Student: The target is a type II toxin-antitoxin system YafQ family toxin from Pseudomonas: MAKKPPKQAQNESPDPKRAALPRRVDYTAEFGKSWERHNRAGRSDMKAMREVMTMIWMGQPLPPSYRDHELRGEWEGTRECHVGGDFLLIYQATEREVVFVDLGTHSELFR

The starting nanobody, numbered sequentially along its chain, is: EVQLVESGGGVVQPGGSLRLSCVASRISISPHVMAWYRQTPGNQRDWLATISVEGSASYADSVKGRFTVSRDNAKNTVYLQMNSLRPEDTALYYCRDRVWDYWGQGTLVTVSS

Backbone model:
Amino acid sequence: MAKKPPKQAQNESPDPKRAALPRRVDYTAEFGKSWERHNRAGRSDMKAMREVMTMIWMGQPLPPSYRDHELRGEWEGTRECHVGGDFLLIYQATEREVVFVDLGTHSELFR
Amino acid sequence: EVQLVESGGGVVQPGGSLRLSCVASRISISPHVMAWYRQTPGNQRDWLATISVEGSASYADSVKGRFTVSRDNAKNTVYLQMNSLRPEDTALYYCRDRVWDYWGQGTLVTVSS
């Protein structure tokens, strides 16, 4: 399984009666630097970024428009989603913890 | 403080095999994505392999089919099995926690006749 999806498959609509406790959350030093850089520059939608991070932290499925997916290769075991345009979030999520790893444009993250 | 310590390097003839170990202390590797890199003098560190928390792995093209990364969480250890070694595999080999960016000091592998 797992391999099959759907597209949408793993991101079932939330059960409205389900109460999920938030996982522990942390972020790396690099995430913090990237956050400050983008926030200070004022060109990136930091509100949308906070909204996506909240959904991830709360365990809510991301809408398909965020194109949330696993990364491969050097980043194996982490995930990426598209917050808008060329504005990306890289994170790791387990059953017990979410770590926000980095954010930025494709060229900043994958050079 | 967190430490990653690589071992198992040495001198081997072309076509030979080595198994590198990376032992972590002061953290459990169980929830960590772990990776191997290597570096030759004057060059940047090259990515070789990454292993996820669940054990899925990816490899650089230059080592795919010859190198295998694995993990033994009970021993807090990540391994790199290197087969069919070539002179161009001569390098300092590093273990890395990919997310938290902890690095080991490296272990030297020399492949020569």

Tutor: Every structure and binding outcome here is computed, and none is measured.

Student: The first mutant is T50N, in CDR2. What happens?

Tutor: Thr50 hydrogen-bonds to the backbone of target Glu74 and lies against Glu74 and Glu76. With asparagine, predicted binding is much weaker, and no reliable pose emerges. Threonine's compact, branched shape may matter here.

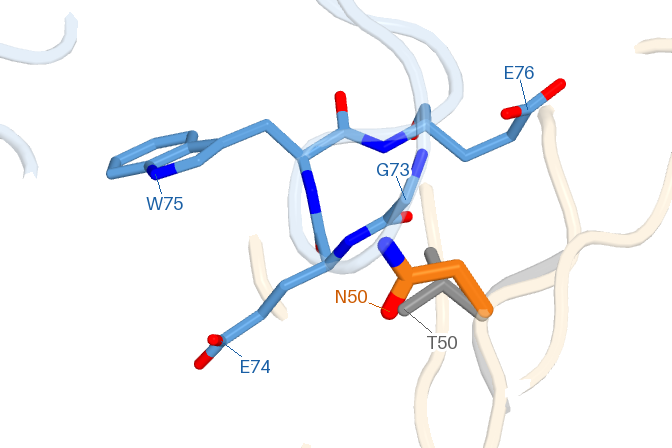
T50N overlaid on the baseline pose near target Gly73 to Glu76, with the old side chain gray, the new orange and the target blue. Dashes in these pictures mark polar contacts in a single prediction; only those that persist from model to model count as bonds in the text.

Student: What about P31I in CDR1 with R98L in CDR3?

Tutor: Pro31 makes a backbone hydrogen bond to target Gln92, while Arg98 rests on target Glu74 and Trp75. The pair brings a large predicted loss and an uncertain pose. Either change could be responsible.

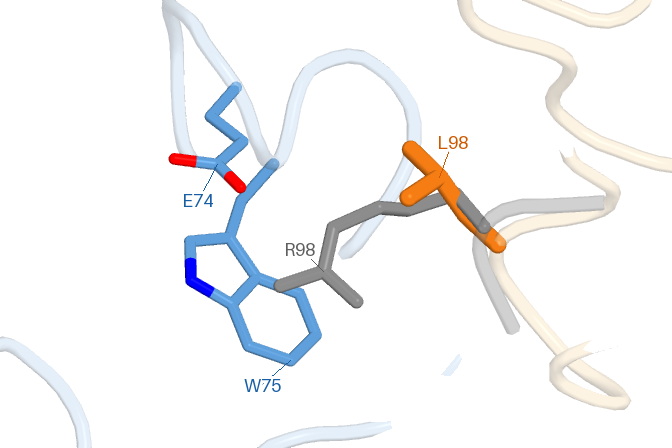
R98L overlaid on the baseline pose, with target Glu74 and Trp75.

Student: And R98L alone, replacing that arginine beside target Glu74 and Trp75?

Tutor: Computed binding falls sharply, again without a dependable pose. This change suffices for the loss, probably because the acidic loop suits a long, positive side chain.

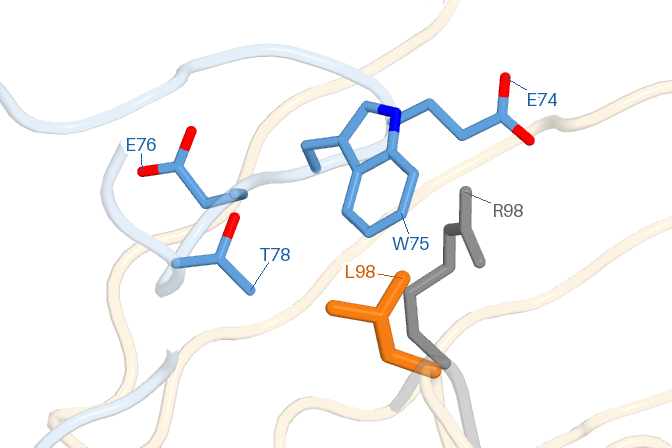
R98L overlaid on the baseline pose, with target Glu74, Trp75, Glu76 and Thr78.

Student: How does V53I in CDR2 fare?

Tutor: Val53 only grazes target Gln92. Predicted binding is essentially unchanged. Isoleucine brushes Gln92 and Thr94, while binder Trp100 loses contact with target Tyr27. Such glancing contacts probably add little.

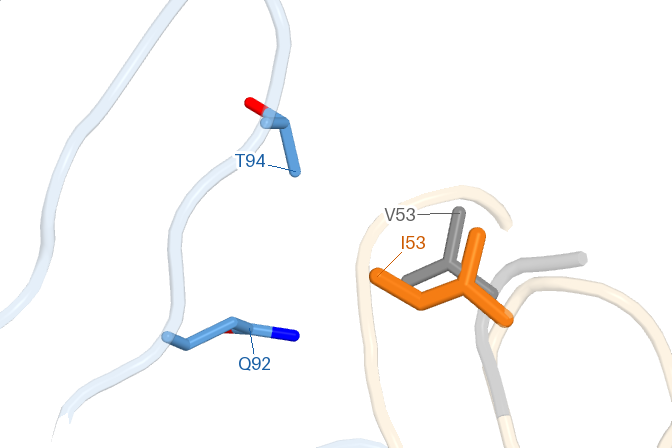
V53I beside target Gln92 and Thr94.

Student: S56Y replaces a CDR2 serine that hydrogen-bonds to target Glu76. What follows?

Tutor: Computed binding holds steady. Tyrosine merely skims Glu76, so that hydrogen bond seems dispensable.

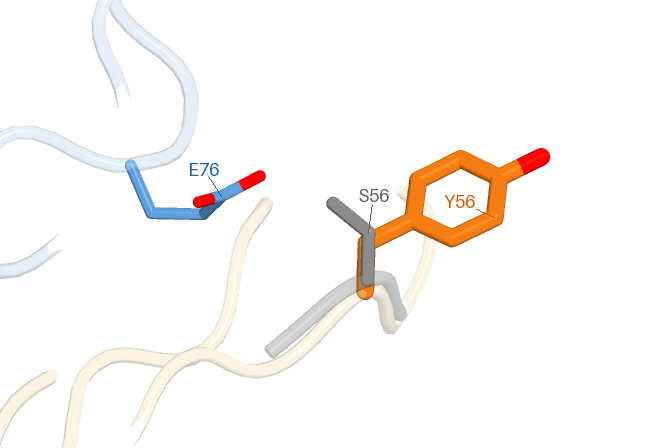
S56Y beside target Glu76.

Student: And S58A, also in CDR2?

Tutor: Ser58 sits against target Gly73 and Glu76, hydrogen-bonding to the former's backbone and to the latter. The mutant is predicted to bind about equally well. Alanine loses both bonds but keeps the packing, suggesting that fit matters more than the hydroxyl.

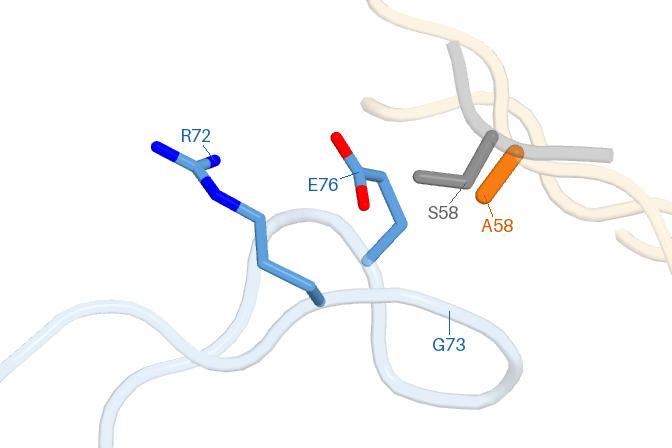
S58A with target Arg72, Gly73 and Glu76.

Student: Suppose we combine V33I and S58I?

Tutor: Val33, in CDR1, touches target Gly77, and Ser58 has those bonds to Gly73 and Glu76. The modelled interface deteriorates badly, leaving no trustworthy pose. One of the larger side chains may crowd the target, but this mutant cannot tell us which.

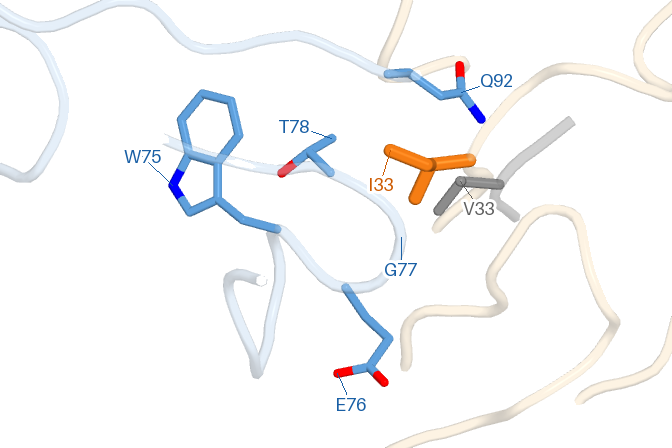
V33I near target Trp75, Glu76, Gly77, Thr78 and Gln92.

Student: What do P31D and S56R do together?

Tutor: The old residues hydrogen-bond to the target, Pro31 through its backbone to Gln92 and Ser56 to Glu76. Predicted binding is stronger, and this becomes the baseline. Asp31 keeps the backbone bond and adds a salt bridge to target Arg96. Arg56 forms one with target Glu70 and lies against Glu76 and Arg72, despite the latter's like charge. Charge pairing probably helps, though neither change can be credited separately.

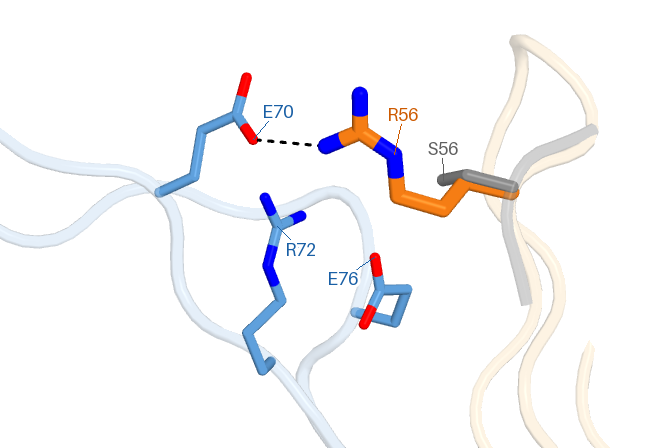
S56R among target Glu70, Arg72 and Glu76.

Student: Now V33I alone, where valine touches target Gly77?

Tutor: Computed binding goes up, so Ile33 joins the baseline. It reaches target Thr78 and Gln92 as well as Gly77, its extra carbon apparently filling spare room. That casts suspicion on S58I in the earlier pair, although the baseline differed.

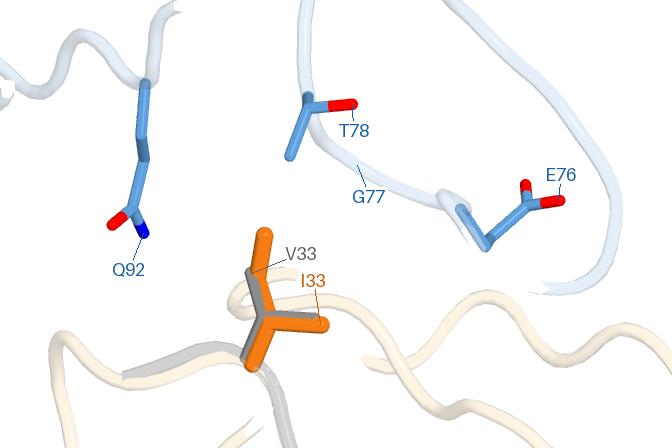
V33I with target Glu76, Gly77, Thr78 and Gln92.

Student: How about S52E with S58R?

Tutor: Both CDR2 serines contact target Glu76, and Ser58 also meets Gly73. This mutant is predicted to bind far worse, with no settled pose. Glu52 may repel Glu76, or Arg58 may be too bulky for its site.

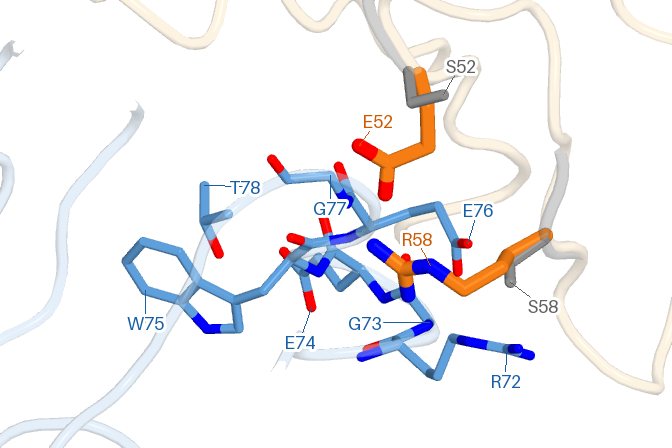
S52E and S58R overlaid on the baseline pose, along target Arg72 to Thr78.

Student: What does R96H do in the binder's CDR3?

Tutor: In this baseline, binder Arg96 makes only faint contact with target Glu74. The predicted loss is large. Histidine has no lasting target contact, while binder Val53 now meets target Thr94. These contacts hardly explain the size of the drop; arginine's charge may matter near the acidic loop.

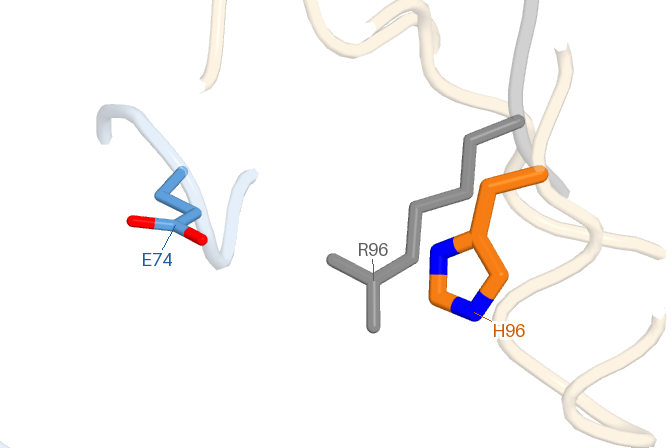
Binder R96H near target Glu74.

Student: And R96S with W100Y?

Tutor: Binder Arg96 skims target Glu74, and Trp100, also in CDR3, spreads across target Asp26, Tyr27, Thr28 and Val99. Computed binding goes down steeply. Ser96 makes no stable contact, and Tyr100 hydrogen-bonds to Asp26 but packs only against target Val99. Binder Thr50 stops packing against Glu74, while Val53 gains target Thr94. Losing the charge, the broad ring or both could be the cause.

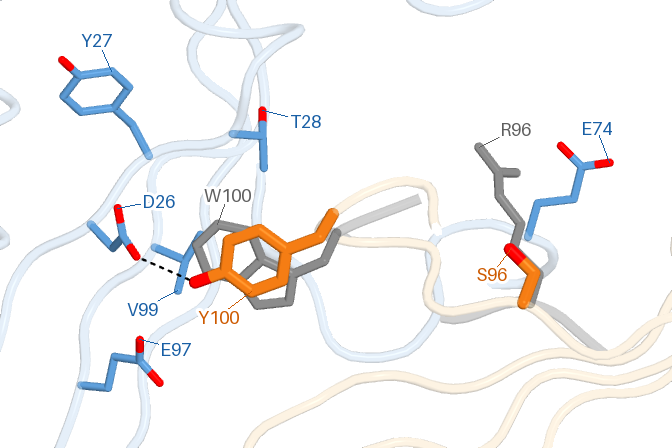
R96S and W100Y with target Asp26, Tyr27, Thr28, Glu74 and Val99.

Student: D101N changes a CDR3 aspartate with no steady target contact. Does that matter?

Tutor: The modelled interface improves, and Asn101 is carried forward. It rests against target Glu30 and hydrogen-bonds to it, and binder Arg96 regains the salt bridge to target Glu74 that it had at the start. Swapping an acid for an amide likely removes repulsion while supplying a hydrogen-bond donor.

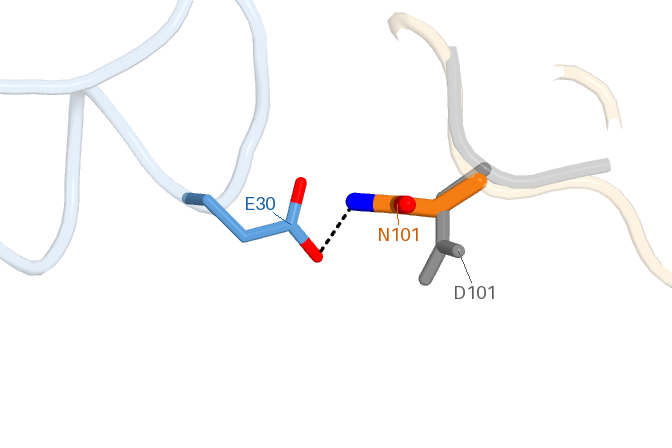
D101N beside target Glu30.

Student: What about H32R in CDR1 with E54D in CDR2?

Tutor: Neither old residue consistently touches the target. Predicted binding stays about level. Neither replacement engages it either, which probably explains why, though binder Arg56 stops packing against target Glu76.

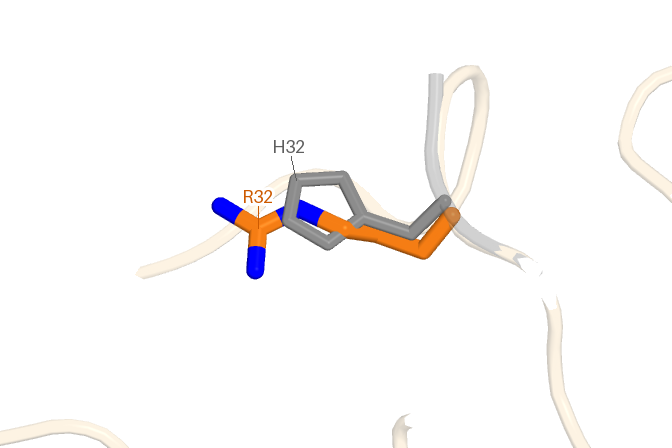
H32R, with no target residue close enough to draw.

Student: And H32R with V53P?

Tutor: His32 has no steady partner, and Val53 grazes target Gln92. There is no clear predicted gain or loss. Arg32 remains unpaired and Pro53 still brushes Gln92. Binder Asp31 picks up target Thr94 while Ser52 loses target Glu76, perhaps an even trade.

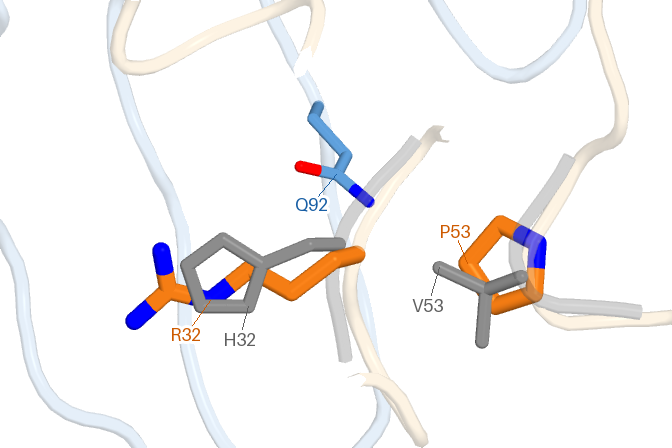
V53P and H32R, with target Gln92.

Student: What if H32R comes with S30I?

Tutor: Neither CDR1 residue has a persistent target contact beforehand. Computed binding stays much the same. Ile30 just reaches target Arg96 and Arg32 again finds no partner, so both seem peripheral.

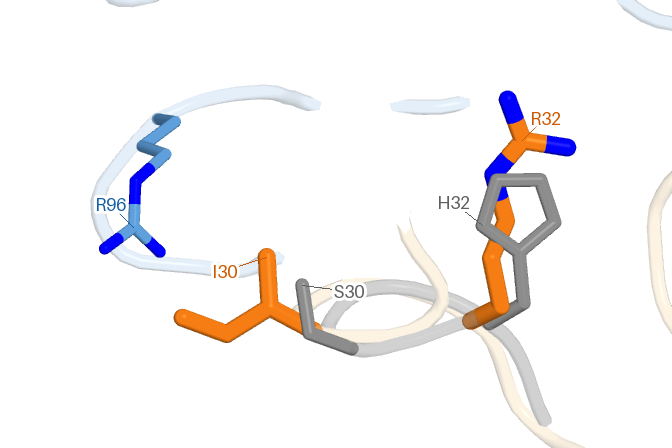
S30I and H32R, with target Arg96.

Student: Which design is best overall?

Tutor: The baseline carrying P31D, V33I, S56R and D101N. It is predicted to bind far better than the start, with a confidently modelled interface: EVQLVESGGGVVQPGGSLRLSCVASRISISDHIMAWYRQTPGNQRDWLATISVEGRASYADSVKGRFTVSRDNAKNTVYLQMNSLRPEDTALYYCRDRVWNYWGQGTLVTVSS

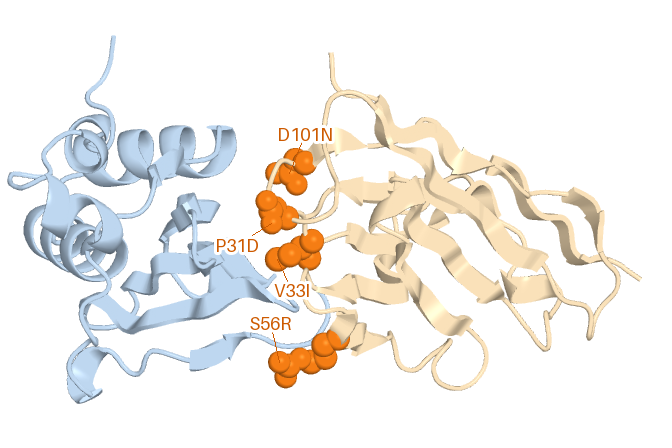
The final complex, with the target pale blue, the binder pale orange and the changed side chains as orange spheres.

Student: So what does this target want from a binder?

Tutor: The predictions favor positive charges and hydrogen-bond donors around its acidic stretch from Glu70 to Glu76. Binder Arg96, Arg98, Tyr37 and Thr50 converge on target Glu74, with Trp47 packed alongside, and in the final model Arg56 forms salt bridges with Glu70 and Glu76.

Elsewhere they favor isoleucine at binder position 33 against target Gly77, Thr78 and Gln92, and a neutral amide at 101 beside target Glu30. The best design also has Asp31 facing target Arg96, and Trp100 covering target Asp26 to Thr28 and Val99, though neither is tested alone.

They argue against replacing binder Arg96 or Arg98, or putting asparagine at 50. Keeping 52 and 58 small looks safest, although that evidence comes from paired changes. Positions 30, 32, 53 and 54 tolerate the changes tried but offer no predicted gain.